User: What surface does this nanobody cover on its target, the C10-like protein from Styela clava?

Target sequence: MTSAVPLQEIKNILLEIIHELGREDNAIVLNQFTDRRDNDAVALAQNVFPFIAKIEQDVIGRHGFTPNERGLLEFVHCVRFYEDQNEEIARMHSRIRSYYLPPMKF

Starting nanobody: QVQLQESGGGLVQPGGSLRLSCIASGRTFSTYLVGWFRQVPGKERTFVSGIRTSDGSTYYVNSVKGRFTISRDRAKNTVYLQMNSLKPEDTAVYYCAAFDRDPPLFYWGQGTQVTVSS

This is the structural model for those sequences.
Amino acid sequence: MTSAVPLQEIKNILLEIIHELGREDNAIVLNQFTDRRDNDAVALAQNVFPFIAKIEQDVIGRHGFTPNERGLLEFVHCVRFYEDQNEEIARMHSRIRSYYLPPMKF
Amino acid sequence: QVQLQESGGGLVQPGGSLRLSCIASGRTFSTYLVGWFRQVPGKERTFVSGIRTSDGSTYYVNSVKGRFTISRDRAKNTVYLQMNSLKPEDTAVYYCAAFDRDPPLFYWGQGTQVTVSS
């Protein structure tokens, strides 16, 4: 299940996602979740993950992917196709993943 | 996609035991946390117990510590919740849940009913 999407297009999409996640208005919302750091995994799943996923879905939707969970899965498969062979792709993907990998306290 | 299937629920008297199972199928290699939540009608789902996949660390809500034990069989892609010393307040629908990080998606099973009543 290899990607037909060119490497440069994947790079452009990743950079756009990183830009959007770093926007001031998004950072304020994400900091509110972090500042209210409770260990209710349901609250994290209901607020943090959907917020980040929506940003990613909107960006990929502007680049020909379906802007939903299935499209995001397809996009990530494309990223993984290049990730093992391209250190820049791996770093950009890791930076995006850092938004939803902090240790969860229960 | 990850598909989760729970089993092992049922009716039990106070002080009894049940063992819940959650079998995962599909793509599971990016799963960060697998665990159990429970829901009483009219209330939100609440965390019960979980295992972090990277190191096997286990987590419990205070109300079940010492009574519930979570474990994993990696070969069978199965997570278990051994529930001992059950109380009426443990009555709920129990959901298996997996937190994926790639993409950041949350997967739920369909739930299994646990009823603790005399």

Advisor: The site is a mostly helical patch mixing nonpolar and charged side chains, though the starting design has no reliable placement on it. Every structure and outcome here is computed, and none comes from measurement. Numbering runs sequentially along each chain, not by an antibody scheme.

User: What about changing the binder with F29D in CDR1 and P103L in CDR3?

Advisor: Neither original residue has contacts that can be trusted. The candidate ranks about level with the start, and its placement remains uncertain, so neither change is kept.

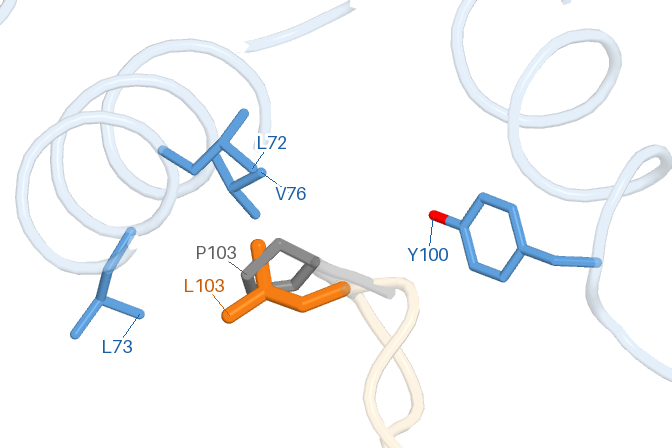
P103L near target Leu72, Leu73 and Val76, with the old side chain gray, the new one orange and target residues blue. Each close-up shows one of several predicted models, with close polar atoms joined by dashes; the text counts only contacts that most of the models share.

User: And R101S, in CDR3?

Advisor: Binder Arg101 likewise has no dependable contacts. This candidate is a far better predicted binder and becomes the best design so far. Ser101 makes a backbone hydrogen bond with target Tyr100 and rests against target Leu101. A small side chain probably lets the loop settle where a long, charged one cannot.

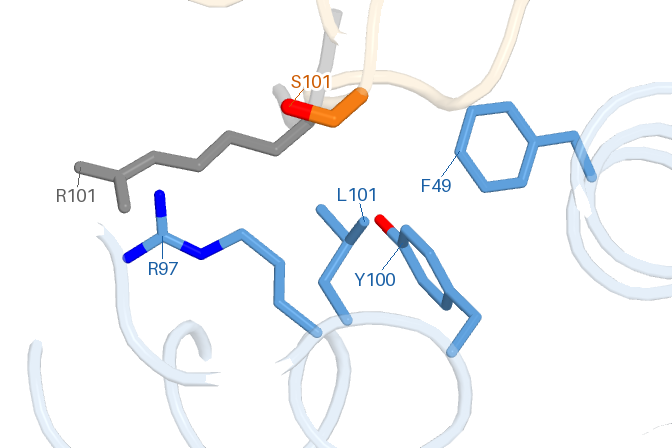
R101S beside target Tyr100 and Leu101.

User: What does L105I do on top of that?

Advisor: Leu105 in CDR3 touches target Glu69 and Leu73. The candidate ranks lower and is dropped. Ile105 keeps only Glu69, and CDR1 loses contacts too. Branching nearer the backbone may leave isoleucine unable to reach Leu73.

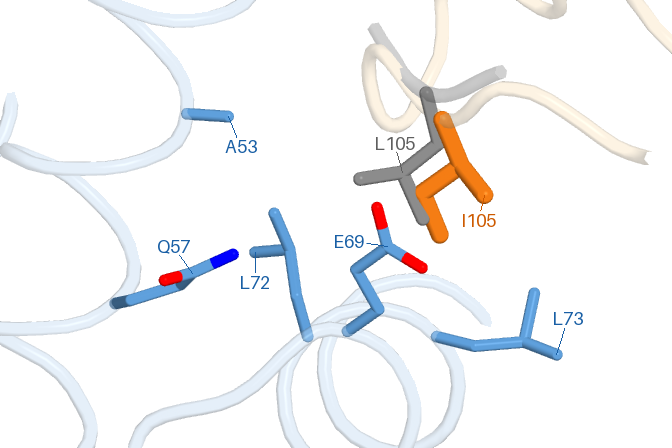
L105I with target Glu69 and Leu73.

User: How about its neighbor, with P104A?

Advisor: Binder Pro104 nestles among target Phe49, Ile52, Ala53 and Tyr100. The candidate comes out far behind in the prediction, with no trustworthy placement. This version of the loop may depend on proline's stiffness or nonpolar ring.

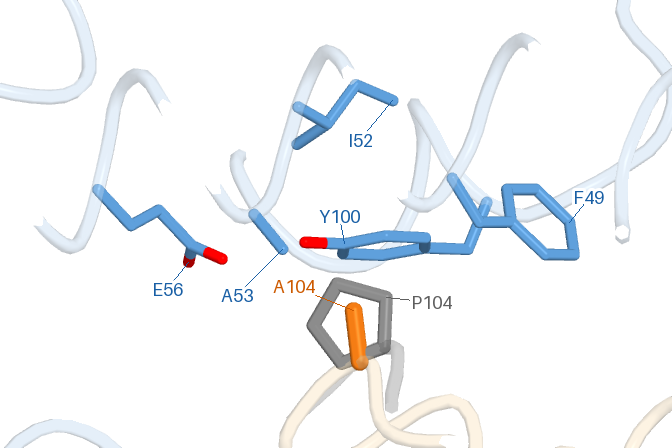
P104A among target Phe49, Ile52, Ala53 and Tyr100.

User: What happens with Y32D?

Advisor: Tyr32 in CDR1 lies against target Ala41, Ala45, Phe49 and Leu101. The result is a much poorer predicted binder, again without a reliable position. Aspartate probably suits this nonpolar patch badly, offering a charge in place of a broad ring.

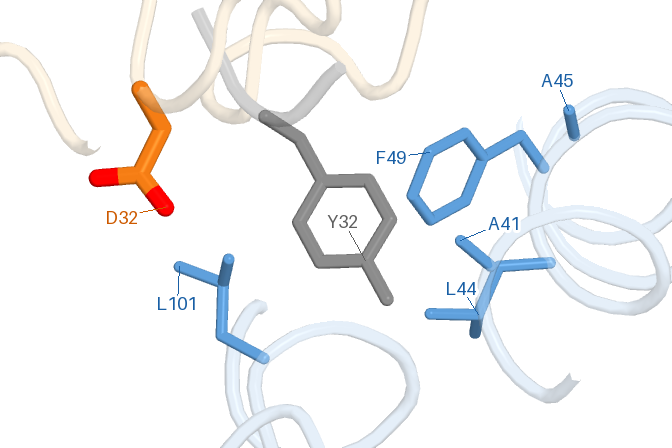
Y32D facing target Ala41, Ala45, Phe49 and Leu101.

User: And L33R, next door?

Advisor: Binder Leu33 touches target Val42. The candidate ranks lower, so leucine stays. The nanobody shifts, Arg33 reaches target Met104 and Phe106, and binder Tyr32 loses target Ala41. The long, charged side chain may fit poorly beside Val42.

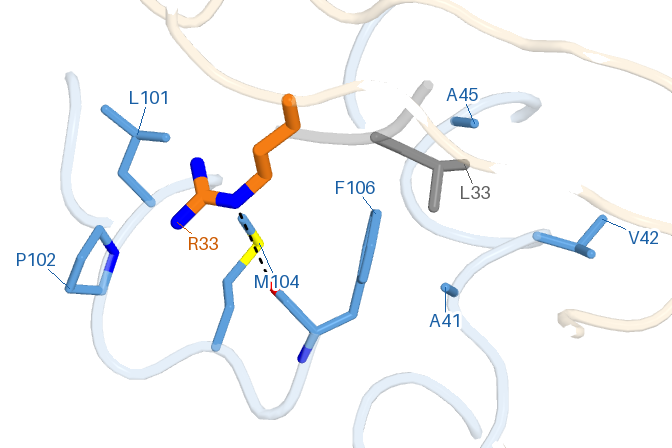
L33R with target Val42, Met104 and Phe106.

User: Suppose S30G is combined with P104A?

Advisor: Ser30 in CDR1 has no consistent target contact, while Pro104 sits in its nonpolar niche by target Phe49. The pair ranks far below the best design so far, and the placement becomes uncertain. P104A does that alone, so this says little about glycine.

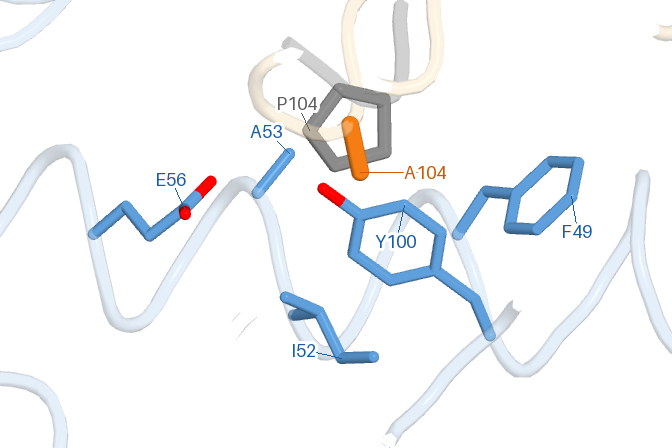
P104A near target Phe49, Ile52 and Tyr100.

User: What about L33M with F99L?

Advisor: Leu33 meets target Val42, and Phe99 in CDR3 covers target Ala45, Gln46 and Phe49. This candidate comes out behind in the prediction and is set aside. Met33 touches Ala41 instead, Leu99 misses Gln46, and binder Tyr32 loses both target alanines. Thinner packing may explain it, but neither change can be singled out.

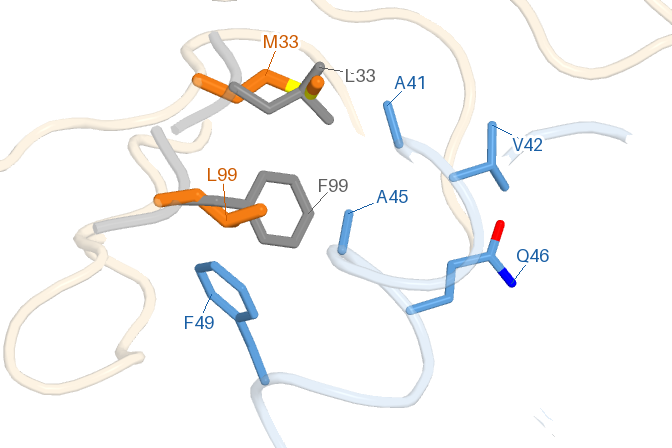
F99L and L33M along target Ala41, Val42, Ala45, Gln46 and Phe49.

User: And F99G with P103L?

Advisor: Phe99 has those same three partners, and binder Pro103 touches target Leu72, Leu73 and Val76. The candidate ranks higher, and both changes enter the best design so far. The nanobody repositions: Gly99 only grazes Phe49, Leu103 meets Leu72 and forms a backbone hydrogen bond with target Tyr100, and framework Phe37 reaches target Ala41 and Val42. Losing two rings may let CDR3 reseat itself, though the credit belongs to the pair.

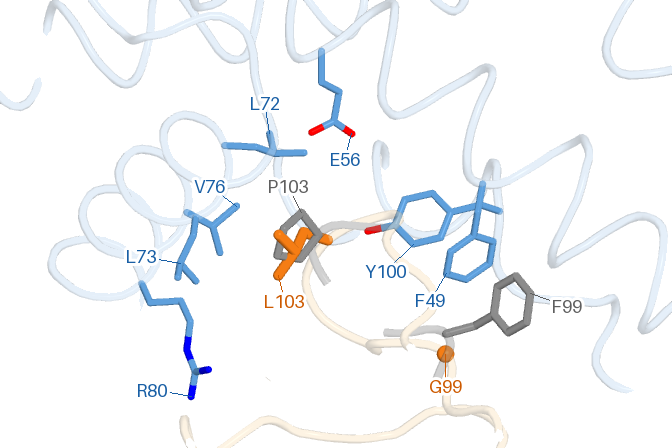
P103L and F99G with target Phe49, Leu72 and Tyr100.

User: From there, what do L33M and P104A do?

Advisor: Leu33 now just brushes target Ala41, while Pro104 contacts target Phe49, Ile52, Ala53, Glu56, Leu72 and Tyr100. The candidate is a far poorer predicted binder. Met33 finds target Phe106, but Ala104 keeps only Phe49, Ile52 and Tyr100, suggesting a less well filled niche.

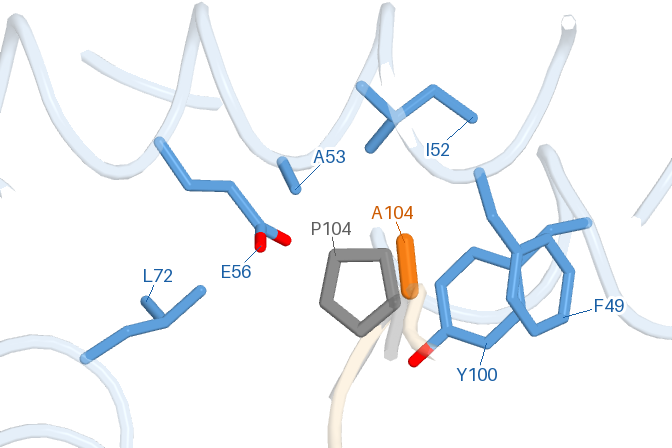
P104A with target Phe49, Ile52, Ala53, Glu56, Leu72 and Tyr100.

User: And P104A without the methionine?

Advisor: It replaces the same well-surrounded proline, and the candidate also ranks far lower. Ala104 loses target Glu56 and Leu72. Removing proline is therefore enough to cause a large drop in this setting, and neither candidate is kept.

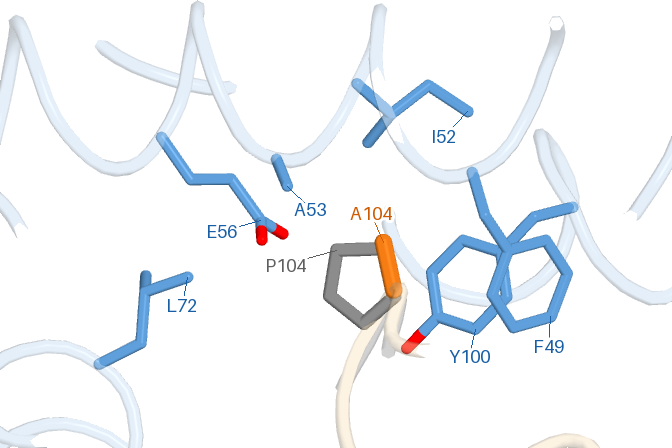
P104A beside target Phe49, Glu56 and Leu72.

User: What if G99L accompanies P104A?

Advisor: Gly99 makes only glancing contact with target Phe49, and Pro104 still fills its niche. This candidate comes out ahead in the prediction and becomes the best design so far. The nanobody moves again. Leu99 lies against target Ala45 and Phe49, while Ala104 touches Phe49, Ile52 and Tyr100 and gains a backbone hydrogen bond to Tyr100. Framework Phe47 also reaches target Val42 and Ala45.

Since P104A alone sets the same design back, Leu99 changes its effect. It plausibly supports an arrangement that uses alanine's backbone NH, which proline lacks.

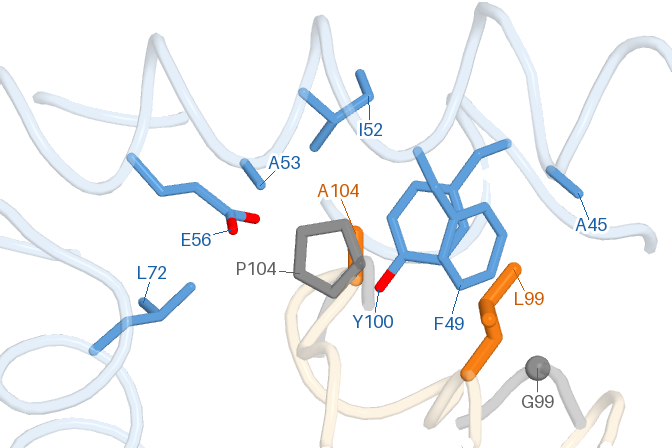
P104A and G99L with target Ala45, Phe49, Ile52 and Tyr100.

User: How do D100E and L103V fare?

Advisor: Binder Asp100 forms a salt bridge with target Arg80. Leu103 contacts target Leu72, Phe75, Val76, His93 and Ile96, and its backbone bonds to target Tyr100. The candidate ranks much lower and is discarded. Glu100 loses the bridge, and Val103 keeps only Leu72, Val76 and the hydrogen bond. Valine may be too short for this pocket, though either change could contribute.

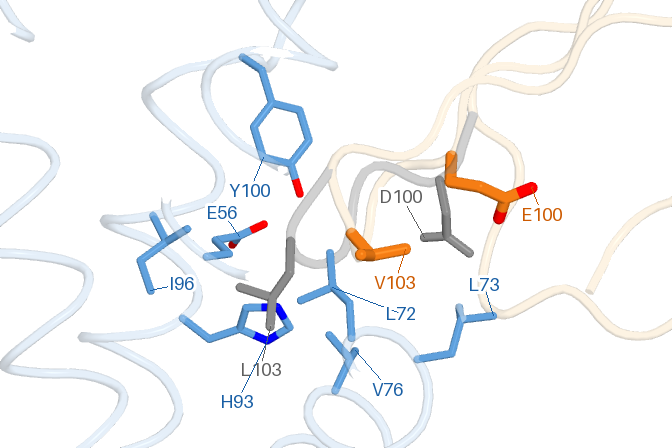
L103V and D100E, with target Leu72, Val76, His93 and Ile96.

User: What about L33M with D100G?

Advisor: Leu33 skims target Ala41, and Asp100 pairs with target Arg80. The candidate is a better predicted binder, so both changes join the best design so far. Met33 lightly touches Ala41 and Ala45, and Gly100 grazes target Phe49 and Tyr100. Elsewhere, binder Phe29 gains target His77 and binder Leu105 gains target Glu69. The changed residues' own contacts do not explain the gain, but that salt bridge appears dispensable.

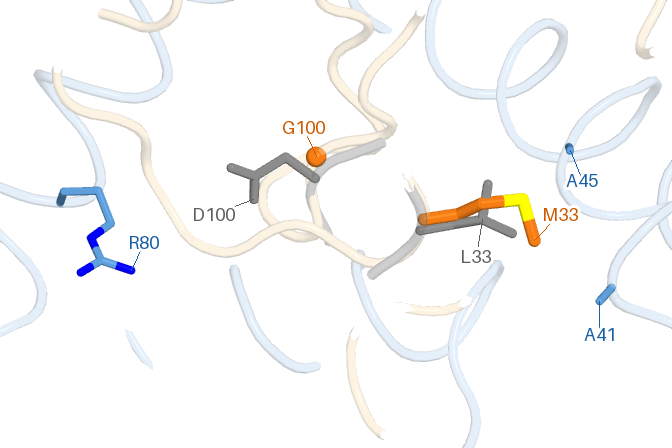
D100G and L33M with target Ala41, Ala45 and Arg80.

User: And L99F with D102Q?

Advisor: Leu99 rests on target Ala45 and Phe49. Binder Asp102 touches target Val76, hydrogen-bonds to His93 and forms salt bridges with Arg80 and Arg97. The pair falls far behind in the prediction and is not kept. Phe99 has leucine's partners, but neutral Gln102 loses both bridges and the hydrogen bond, and binder Ser101 loses its bond to target Tyr100. The lost polar links may matter, although phenylalanine's bulk could too.

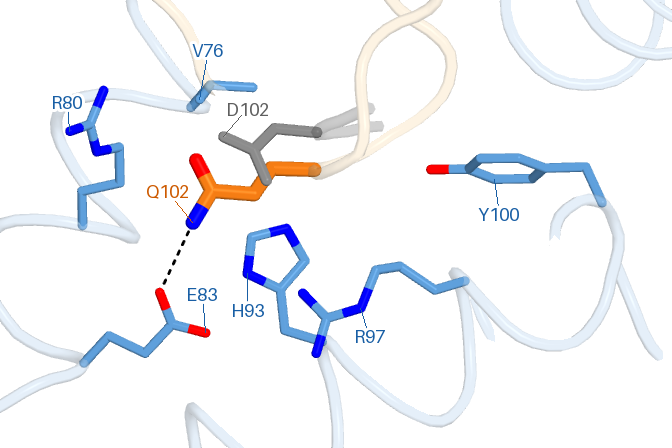
D102Q near target Val76, Arg80, His93 and Arg97.

User: What comes of D102Y with L105E?

Advisor: Asp102 holds that polar network, and Leu105 touches target Glu69, Leu72 and Leu73. The candidate ranks about the same, leaving the best design so far unchanged. Tyr102 spreads over target Val76, Val79, Arg80, Glu83 and His93, hydrogen-bonds to Glu83, and makes backbone bonds with His93 and Tyr100. Glu105 touches Leu72, Leu73 and Val76, while framework Arg45 pairs with target Glu69. These contacts may offset the lost salt bridges.

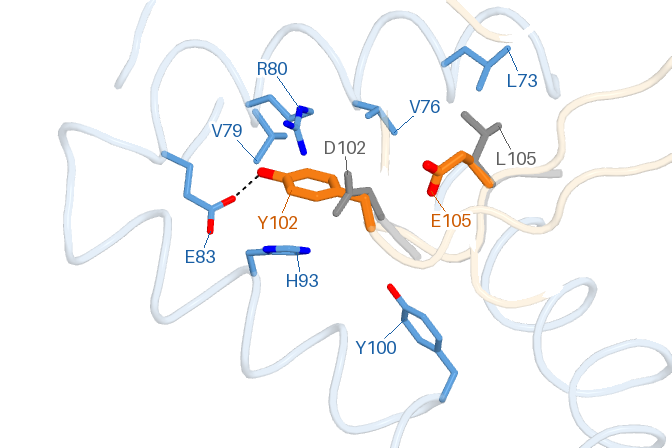
D102Y and L105E with target Leu73, Val76, Arg80, Glu83 and His93.

User: Which design is best overall?

Advisor: The one carrying L33M, F99L, D100G, R101S, P103L and P104A. It is a far better predicted binder than the start, with a confidently modelled interface.

Final nanobody: QVQLQESGGGLVQPGGSLRLSCIASGRTFSTYMVGWFRQVPGKERTFVSGIRTSDGSTYYVNSVKGRFTISRDRAKNTVYLQMNSLKPEDTAVYYCAALGSDLALFYWGQGTQVTVSS

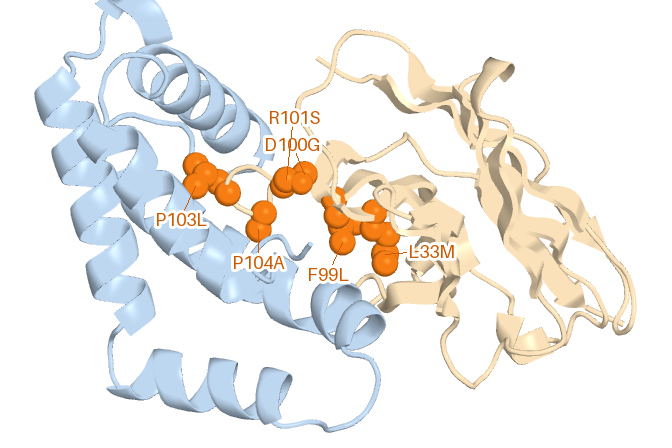
The final complex, with the target pale blue, the binder pale orange and side chains that differ from the start as orange spheres.

User: So what does this target want from a binder?

Advisor: The predictions favor an interface carried by CDR3. Small Ser101 has the clearest support, and it joins Leu103 and Ala104 in backbone hydrogen bonding to target Tyr100. Leucine suits binder position 103, in the pocket around target Leu72, Phe75 and Ile96, and position 105, beside target Leu73. At 102, aspartate pairs with target Arg80 and Arg97, though tyrosine ranks similarly when accompanied by Glu105. Around target Ala45 and Phe49, the predictions favor nonpolar cover from binder Tyr32, Leu99 and framework Phe37 and Phe47.

They disfavor arginine at binder positions 33 and 101, aspartate at 32 and isoleucine at 105, as well as the pairs D100E with L103V and L99F with D102Q. Position 104 depends on its neighbors: alanine comes out ahead only alongside Leu99, in a loop that already has Leu103, and otherwise proline is preferred.